An exposed leucine stands out among the aspartates and glutamates of this largely helical site on a Streptomyces ANTAR domain-containing protein. We approach it with a 63-residue minibinder. None of these binders has been made or tested; structures and binding effects alike are predictions.

Target sequence: MSADTAAAVAAIRLGLQTLRHTALGDTADHEDQAHVLQALYDDRHREGSVLGMVSDMLTDLGLTLGDQGAEDAAEAVDEAAAYVQDSAGLRLERARTVLTGQRNRT

Starting binder: DDEEDEENRRIIRFYIRKIKAILERRGSVSARYIRRIVRYFRRRGFSDDQIEEFLRLVREAAA

Structure prediction before any mutation:
């Protein structure tokens, strides 16, 4: 692992540790937890959410790998991007909506 | 059911937005990438009608 990659991972770890504390700390309530869920995924502000950024990065990586002829890798990365958005992200959005008492699909 | 259909249509709109962004950024979108999305939709249980709707929207975005 390169030094630049290791530094990026350490920065991400610190951010995730902060979100974890916010959602799971002794004084956390459902409003705190809903805010952390939104920080993890918000389909209306994808560039401002962790999983939105991950899914978009993986989509671009899959396109690049496909351009380079690495088709099996491109397919795997595309699938990862899809599951991050369509399975994990949408479920986090649903959880947030329940915690806030808001129903958006009526 | 109606809830599953609504989620599938939301997913279709996500991919259309992604494809439009790819078209704007790169000038084209590969047929191979579109086939990967269709395969994923089938694994997720999208109906043939939903897949045809997606393909129609892709053609419109590329026109």
């Amino acid at each position: 692992m390169s030094a630049d990659t290791a530094a990026a991972v350490a920065a991400i770890r610190l951010g995730l540790q902060t979100l974890r504390h916010t959602a799971l700390g002794d004084t956390a309530d459902h409003e705190d937890q809903a805010h952390v869920l939104q920080a993890l995924y918000d389909d209306r502000h994808r560039e401002g959410s962790v999983l939105g950024m991950v899914s978009d990065m993986l989509t671009d990586l899959g396109l690049t790998l496909g351009d380079q002829g690495a088709e099996d890798a491109a397919e795997a990365v595309d699938e990862a991007a899809a599951y991050v958005q369509d399975s994990a992200g949408l479920r986090l959005e649903r959880a947030r909506t329940v915690l806030t008492g808001q129903r958006n699909r009526t | 059911d109606d809830e599953e259909d609504e989620e599938n249509r939301r997913i279709i709109r996500f991919y259309i937005r992604k494809i439009k962004a790819i078209l704007e950024r790169r000038g084209s979108v590969s047929a191979r990438y579109i086939r990967r999305i269709v395969r994923y939709f089938r694994r997720r249980g999208f109906s043939d009608d939903q897949i045809e709707e997606f393909l129609r929207l892709v053609r419109e975005a590329a026109a």

That leucine is the target's Leu63, covered by binder residues Ile22, Arg26 and Tyr33. The binder's first helix stretches from there to the target's Leu90, while its second presents a row of arginines to the target's acidic side chains. Each step mutates the working design, the best binder so far.

## Step 1: Position 3

After p.Glu3Pro, predicted affinity for the target is about the same. Neither residue makes a steady contact from the start of helix 1, and proline is often tolerated in a helix's first turn. The working design keeps Glu3.

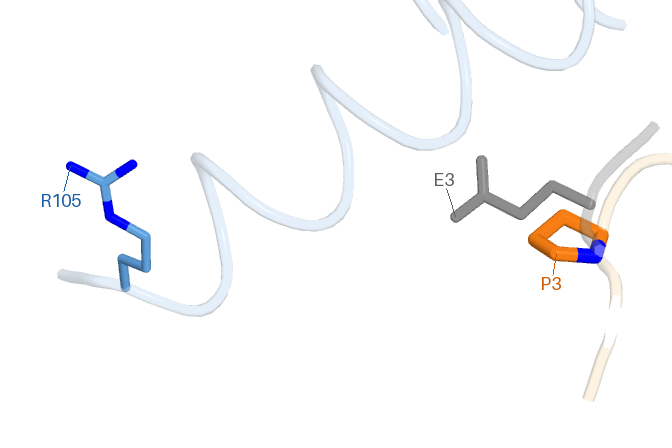
The p.Glu3Pro mutation with target Arg105, showing the old side chain in gray, the new in orange and the target in blue. Each close-up shows one of several predicted models, with close polar atoms joined by dashes; a bond that most other predictions lack is treated as absent in the text.

## Step 2: Positions 33 and 40

Modeling suggests that, upon p.Tyr33Gly and p.Tyr40Asn, the binder loses much of its affinity. In helix 2, Tyr33 rests against target Leu63 and Asp78, while Tyr40 covers Ala82, Tyr83 and Asp86, hydrogen bonding to the last. The variant cannot be placed reliably, so we can only infer that removing two rings costs packing. Both mutations are dropped.

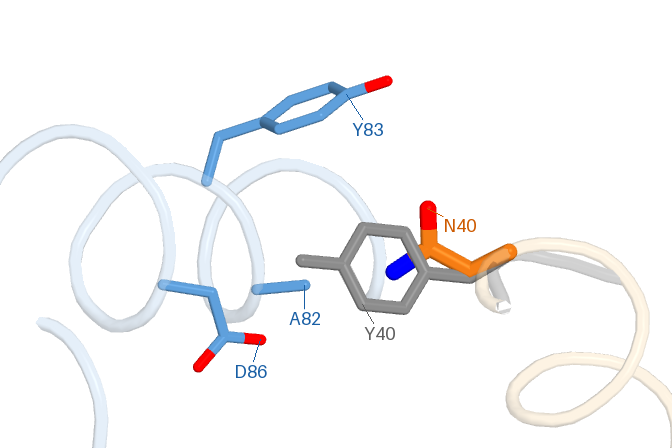
The p.Tyr40Asn mutation, overlaid on the earlier design's pose, with target Ala82, Tyr83 and Asp86.

## Step 3: Positions 3 and 40

Following p.Glu3Ala and p.Tyr40Lys, computed affinity decreases relative to the working design. Glu3 has no steady contact to lose, which casts suspicion on replacing Tyr40 and its bond to target Asp86. The variant's binding geometry is too uncertain to confirm this, and the working design stands.

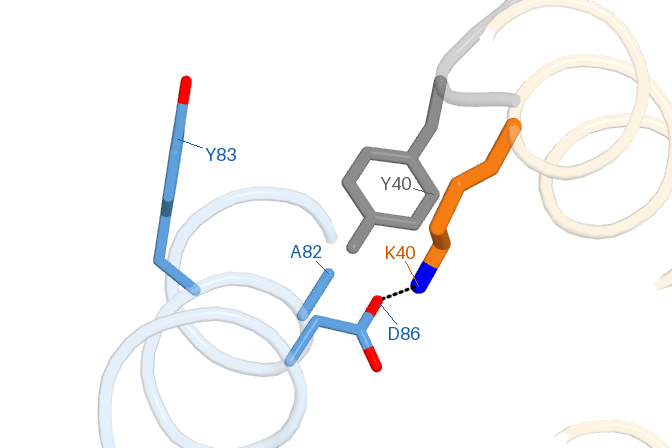
The p.Tyr40Lys mutation beside target Ala82, Tyr83 and Asp86.

## Step 4: Positions 40 and 41

Between the working design and the variant with p.Tyr40Ile and p.Phe41Lys, the better predicted binder is the variant. Ile40 lies against target Asp78 and Glu79, away from the tyrosine's former partners. Lys41 forms a salt bridge with target Asp86, whereas Phe41 had no steady contact. Binder Tyr15 and Arg44 lose their hydrogen bonds to that aspartate.

Giving Asp86 a charged partner plausibly outweighs those losses, though neither mutation can take the credit here. Both are carried forward.

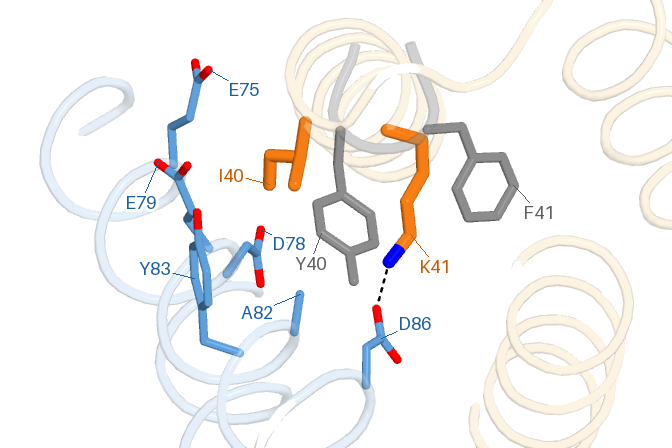
The p.Tyr40Ile and p.Phe41Lys mutations with target Asp78, Glu79, Ala82, Tyr83 and Asp86.

## Step 5: Positions 10 and 40

With p.Arg10His and p.Ile40Thr, the modeled association seems to deteriorate. In helix 1, Arg10 has salt bridges to target Asp43 and Glu93; histidine instead touches Leu90 and hydrogen bonds to Glu93. The smaller Thr40 loses isoleucine's packing against target Asp78 and Glu79. Either loss could matter, and neither mutation is kept.

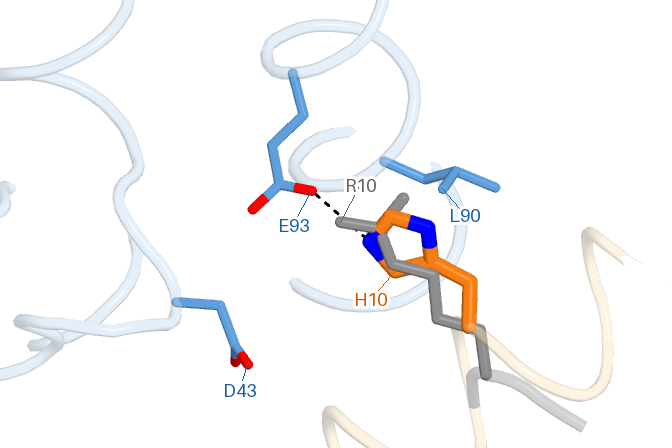
The p.Arg10His mutation among target Asp43, Leu90 and Glu93.

## Step 6: Positions 10 and 26

For p.Arg10Lys with p.Arg26Leu, the predicted effect on binding is roughly null. Lys10 keeps the bridge to target Glu93 and meets Leu90, but lets go of Asp43. Leu26 only grazes target Leu63 and cannot replace arginine's bridge to Asp67. Salt bridges can evidently disappear at little net cost, perhaps because water competes for them. The working design is unchanged.

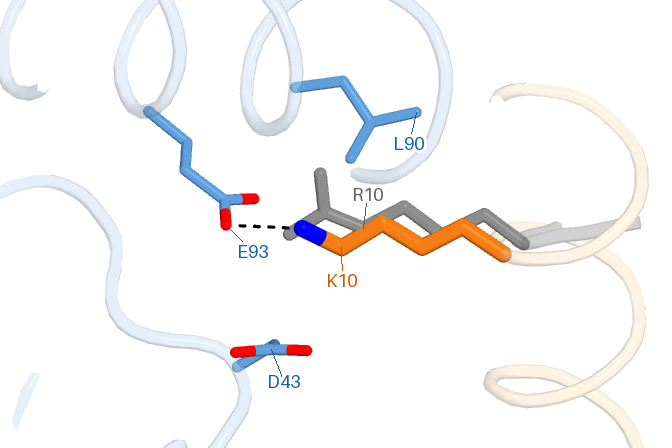
The p.Arg10Lys mutation with target Asp43, Leu90 and Glu93.

## Step 7: Position 40

After p.Ile40Arg, predicted affinity is lower. Arg40 pairs with target Asp78 and touches Ala82, but binder Arg43 loses its bridge to Glu79, and binder Arg10 its bridge to Asp43. Another arginine in this crowded row may simply compete with its neighbors, even on an acidic surface. Ile40 stays.

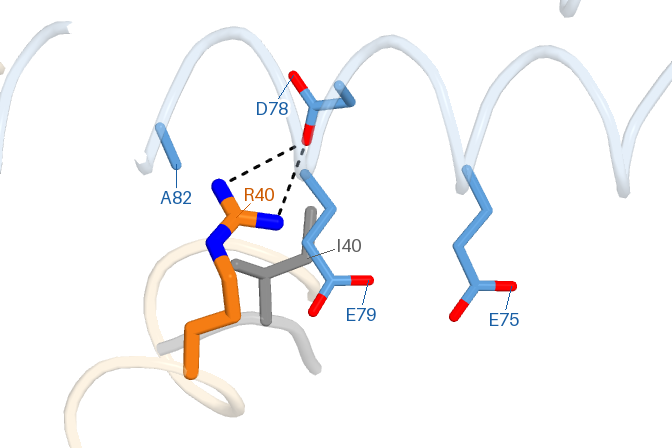
The p.Ile40Arg mutation facing target Glu75, Asp78, Glu79 and Ala82.

## Step 8: Position 14

Modeling suggests that, upon p.Phe14Ala, the binder gains affinity. The phenylalanine in helix 1 presses against target Asp43, Gln85 and Leu90, whereas alanine just brushes Asp43, Arg46 and Gln85. Meanwhile, binder Lys18 gains a salt bridge to target Asp56.

A reasonable inference is that the bulky ring suits this mostly polar patch poorly, and the helix settles better without it. Ala14 joins the working design.

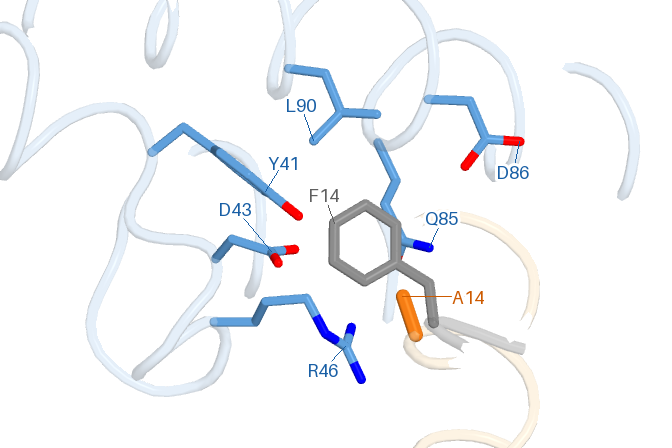
The p.Phe14Ala mutation among target Asp43, Arg46, Gln85 and Leu90.

## Step 9: Positions 10, 18 and 32

Following p.Arg10Trp, p.Lys18Asn and p.Arg32Tyr, computed affinity falls far below that of the working design. Both arginines make only glancing contact at this stage, but Lys18 hydrogen bonds to target Ser55 and Thr59 and pairs with Asp56. Asparagine lacks its reach and charge, making it the likeliest culprit. With three mutations and no dependable pose, that remains conjecture. All are discarded.

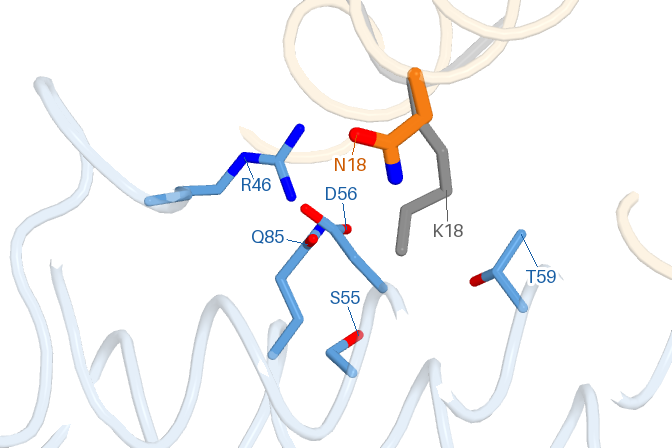
The p.Lys18Asn mutation, overlaid on the earlier design's pose, with target Ser55, Asp56 and Thr59.

## Step 10: Positions 10, 17 and 25

Of the working design and the variant carrying p.Arg10Val, p.Arg17Ala and p.Arg25Lys, the variant is predicted to bind better. Val10 sits against target Leu90, which arginine only skimmed. Ala17 gives up a bridge to target Asp43 but removes a positive charge from beside target Arg46. Lys25 preserves the bridge to target Asp60.

Nonpolar packing and reduced repulsion may both contribute. The three mutations go forward together.

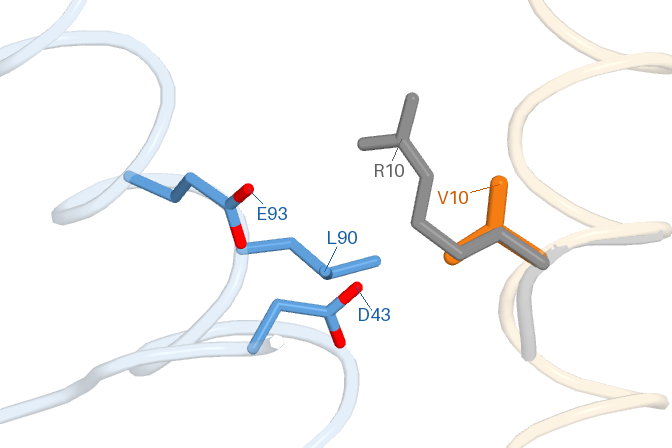
The p.Arg10Val mutation beside target Asp43, Leu90 and Glu93.

## Step 11: Position 44

With p.Arg44Tyr, the modeled association seems to deteriorate sharply. Arg44, in helix 2, leans on target Tyr83 and hydrogen bonds to Ser87, despite the nearby target Arg91. Tyrosine contacts Tyr83 and Asp86 but loses the hydrogen bond. That bond, or positive charge facing an acidic target, may matter, although the contacts hardly explain so large a drop. Arg44 is retained.

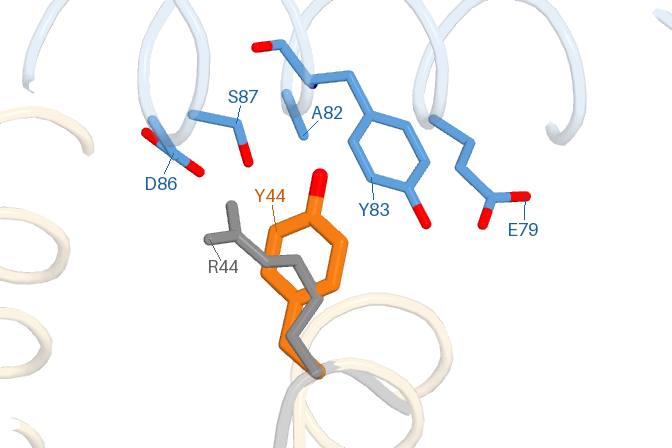
The p.Arg44Tyr mutation with target Tyr83, Asp86 and Ser87.

## Step 12: Position 32

The computed effect of p.Arg32Ala on binding is essentially neutral. Arg32 lies along target Glu71 and forms a salt bridge with it, while alanine scarcely reaches it. Binder Arg36 also pairs with Glu71, which may make Arg32 dispensable. With no gain, the working design keeps the arginine.

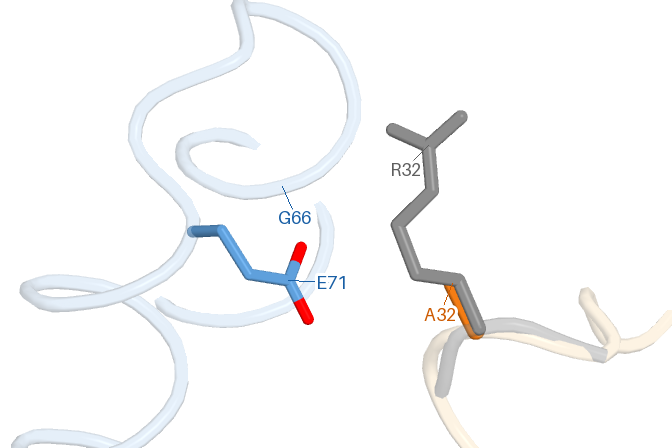
The p.Arg32Ala mutation near target Gly66 and Glu71.

## Step 13: Positions 14 and 40

After p.Ala14Phe and p.Ile40Tyr, predicted affinity is much lower. Phe14 exchanges alanine's contact with target Arg46 for Asp43, Gln85 and Leu90. Tyr40 leaves target Asp78, touches Glu79 and Ala82, and again hydrogen bonds to Asp86. Elsewhere, binder Ile11 parts from Leu90, and binder Lys18 approaches the like-charged Arg46. The restored rings seem to make their contacts at the expense of the wider fit, and both are rejected.

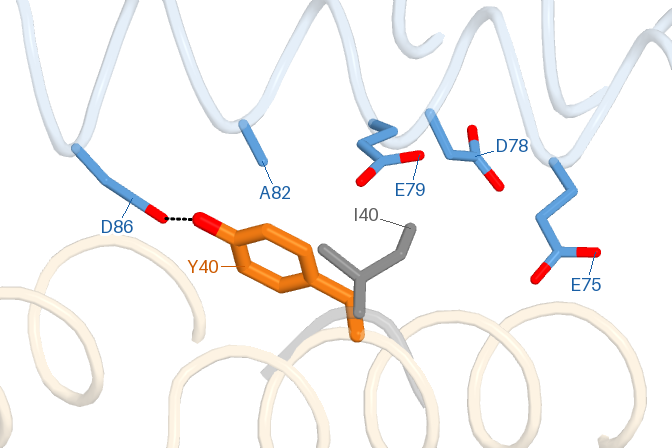
The p.Ile40Tyr mutation with target Asp78, Glu79, Ala82 and Asp86.

## Step 14: Position 31

Modeling suggests that, upon p.Ala31Glu, the binder retains about the same affinity. Neither side chain engages the target steadily from this spot in helix 2. Neighboring Arg32 loses its packing against target Glu71, a contact that already appeared expendable. Ala31 remains.

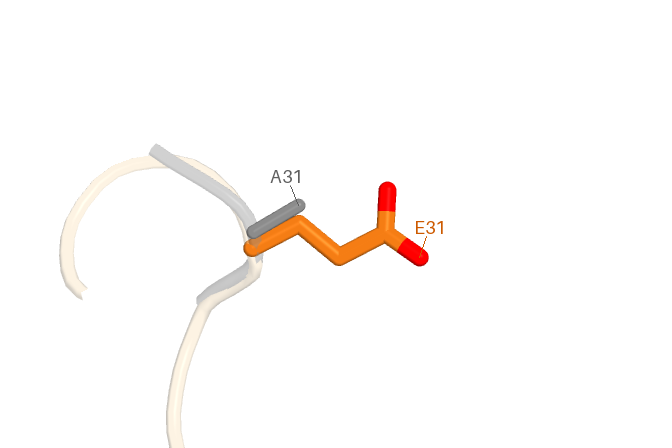
The p.Ala31Glu mutation, with no target residue near enough to draw.

## Step 15: Positions 3, 14 and 36

Following p.Glu3His, p.Ala14Leu and p.Arg36Ala, expected affinity decreases against the working design. His3 loses the bridge that Glu3 now makes to target Arg94, and Leu14 contacts target Gln85 instead of Arg46. Arg36 bridges target Glu71 and Asp78 while lying across Ala74 and Glu75; alanine leaves only a faint touch on Asp78. Lost charge pairs and renewed bulk at position 14 are both plausible causes. None of these mutations is adopted.

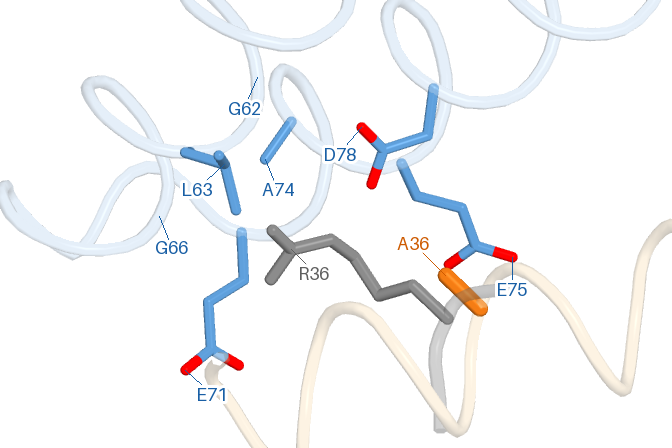
The p.Arg36Ala mutation facing target Glu71, Ala74, Glu75 and Asp78.

## Step 16: Positions 22 and 33

Between the working design and the variant with p.Ile22Val and p.Tyr33Gln, the better predicted binder is the working design, by a wide margin. The shorter Val22 loses isoleucine's contact with target Leu63. Gln33 still touches target Leu63 and Asp78, and adds hydrogen bonds to Asp78 and the Thr59 backbone. However, binder Ile11, Tyr15 and Arg26 lose contacts with Leu90, Ala82 and Asp67, respectively. The new hydrogen bonds apparently cannot repay the lost packing, and the pair is dropped.

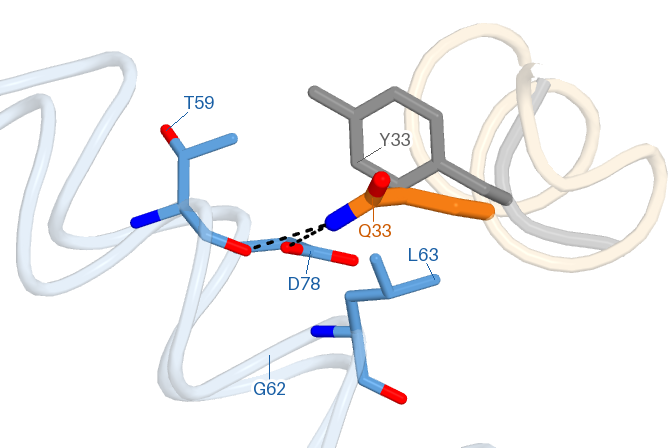
The p.Tyr33Gln mutation with target Thr59, Gly62, Leu63 and Asp78.

## What the target wants

The best design overall comes from step 10 and is predicted to bind far better than the start. It carries p.Arg10Val, p.Phe14Ala, p.Arg17Ala, p.Arg25Lys, p.Tyr40Ile and p.Phe41Lys.

Final binder: DDEEDEENRVIIRAYIAKIKAILEKRGSVSARYIRRIVRIKRRRGFSDDQIEEFLRLVREAAA

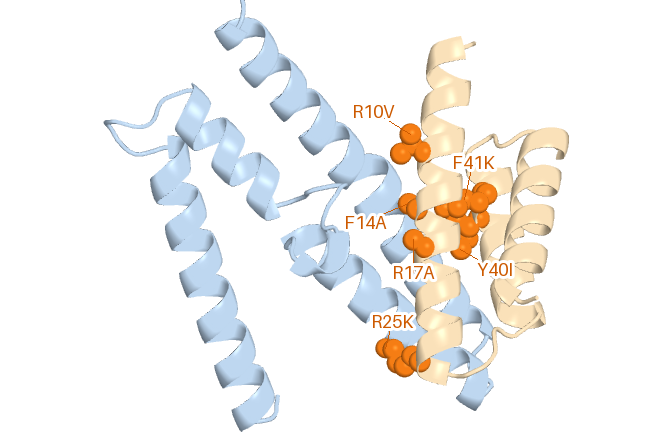
The final complex, with the target in pale blue, the binder in pale orange and side chains that differ from the start as orange spheres.

The predictions favor nonpolar cover for the two target leucines: binder Val10 and Ile11 on Leu90, and Ile22 and Tyr33 on Leu63. Around these, they favor long, positive binder side chains with specific target partners: Lys18 with Ser55, Asp56 and Thr59; Arg36 with Glu71 and Asp78; and Lys41 with Asp86. These preferences rest on modeled contacts and combined mutations. Single mutations give firmer support to a small residue at binder position 14, isoleucine over arginine at 40, and arginine over tyrosine at 44. Positions 3, 31 and 32 tolerate the single changes tried.

The predictions argue against bulk at position 14, aromatic or polar replacements at 40, and shorter side chains around target Leu63. They also discourage indiscriminate positive charge: even on this acidic target, it seems best kept out of position 40 and away from the target's Arg46.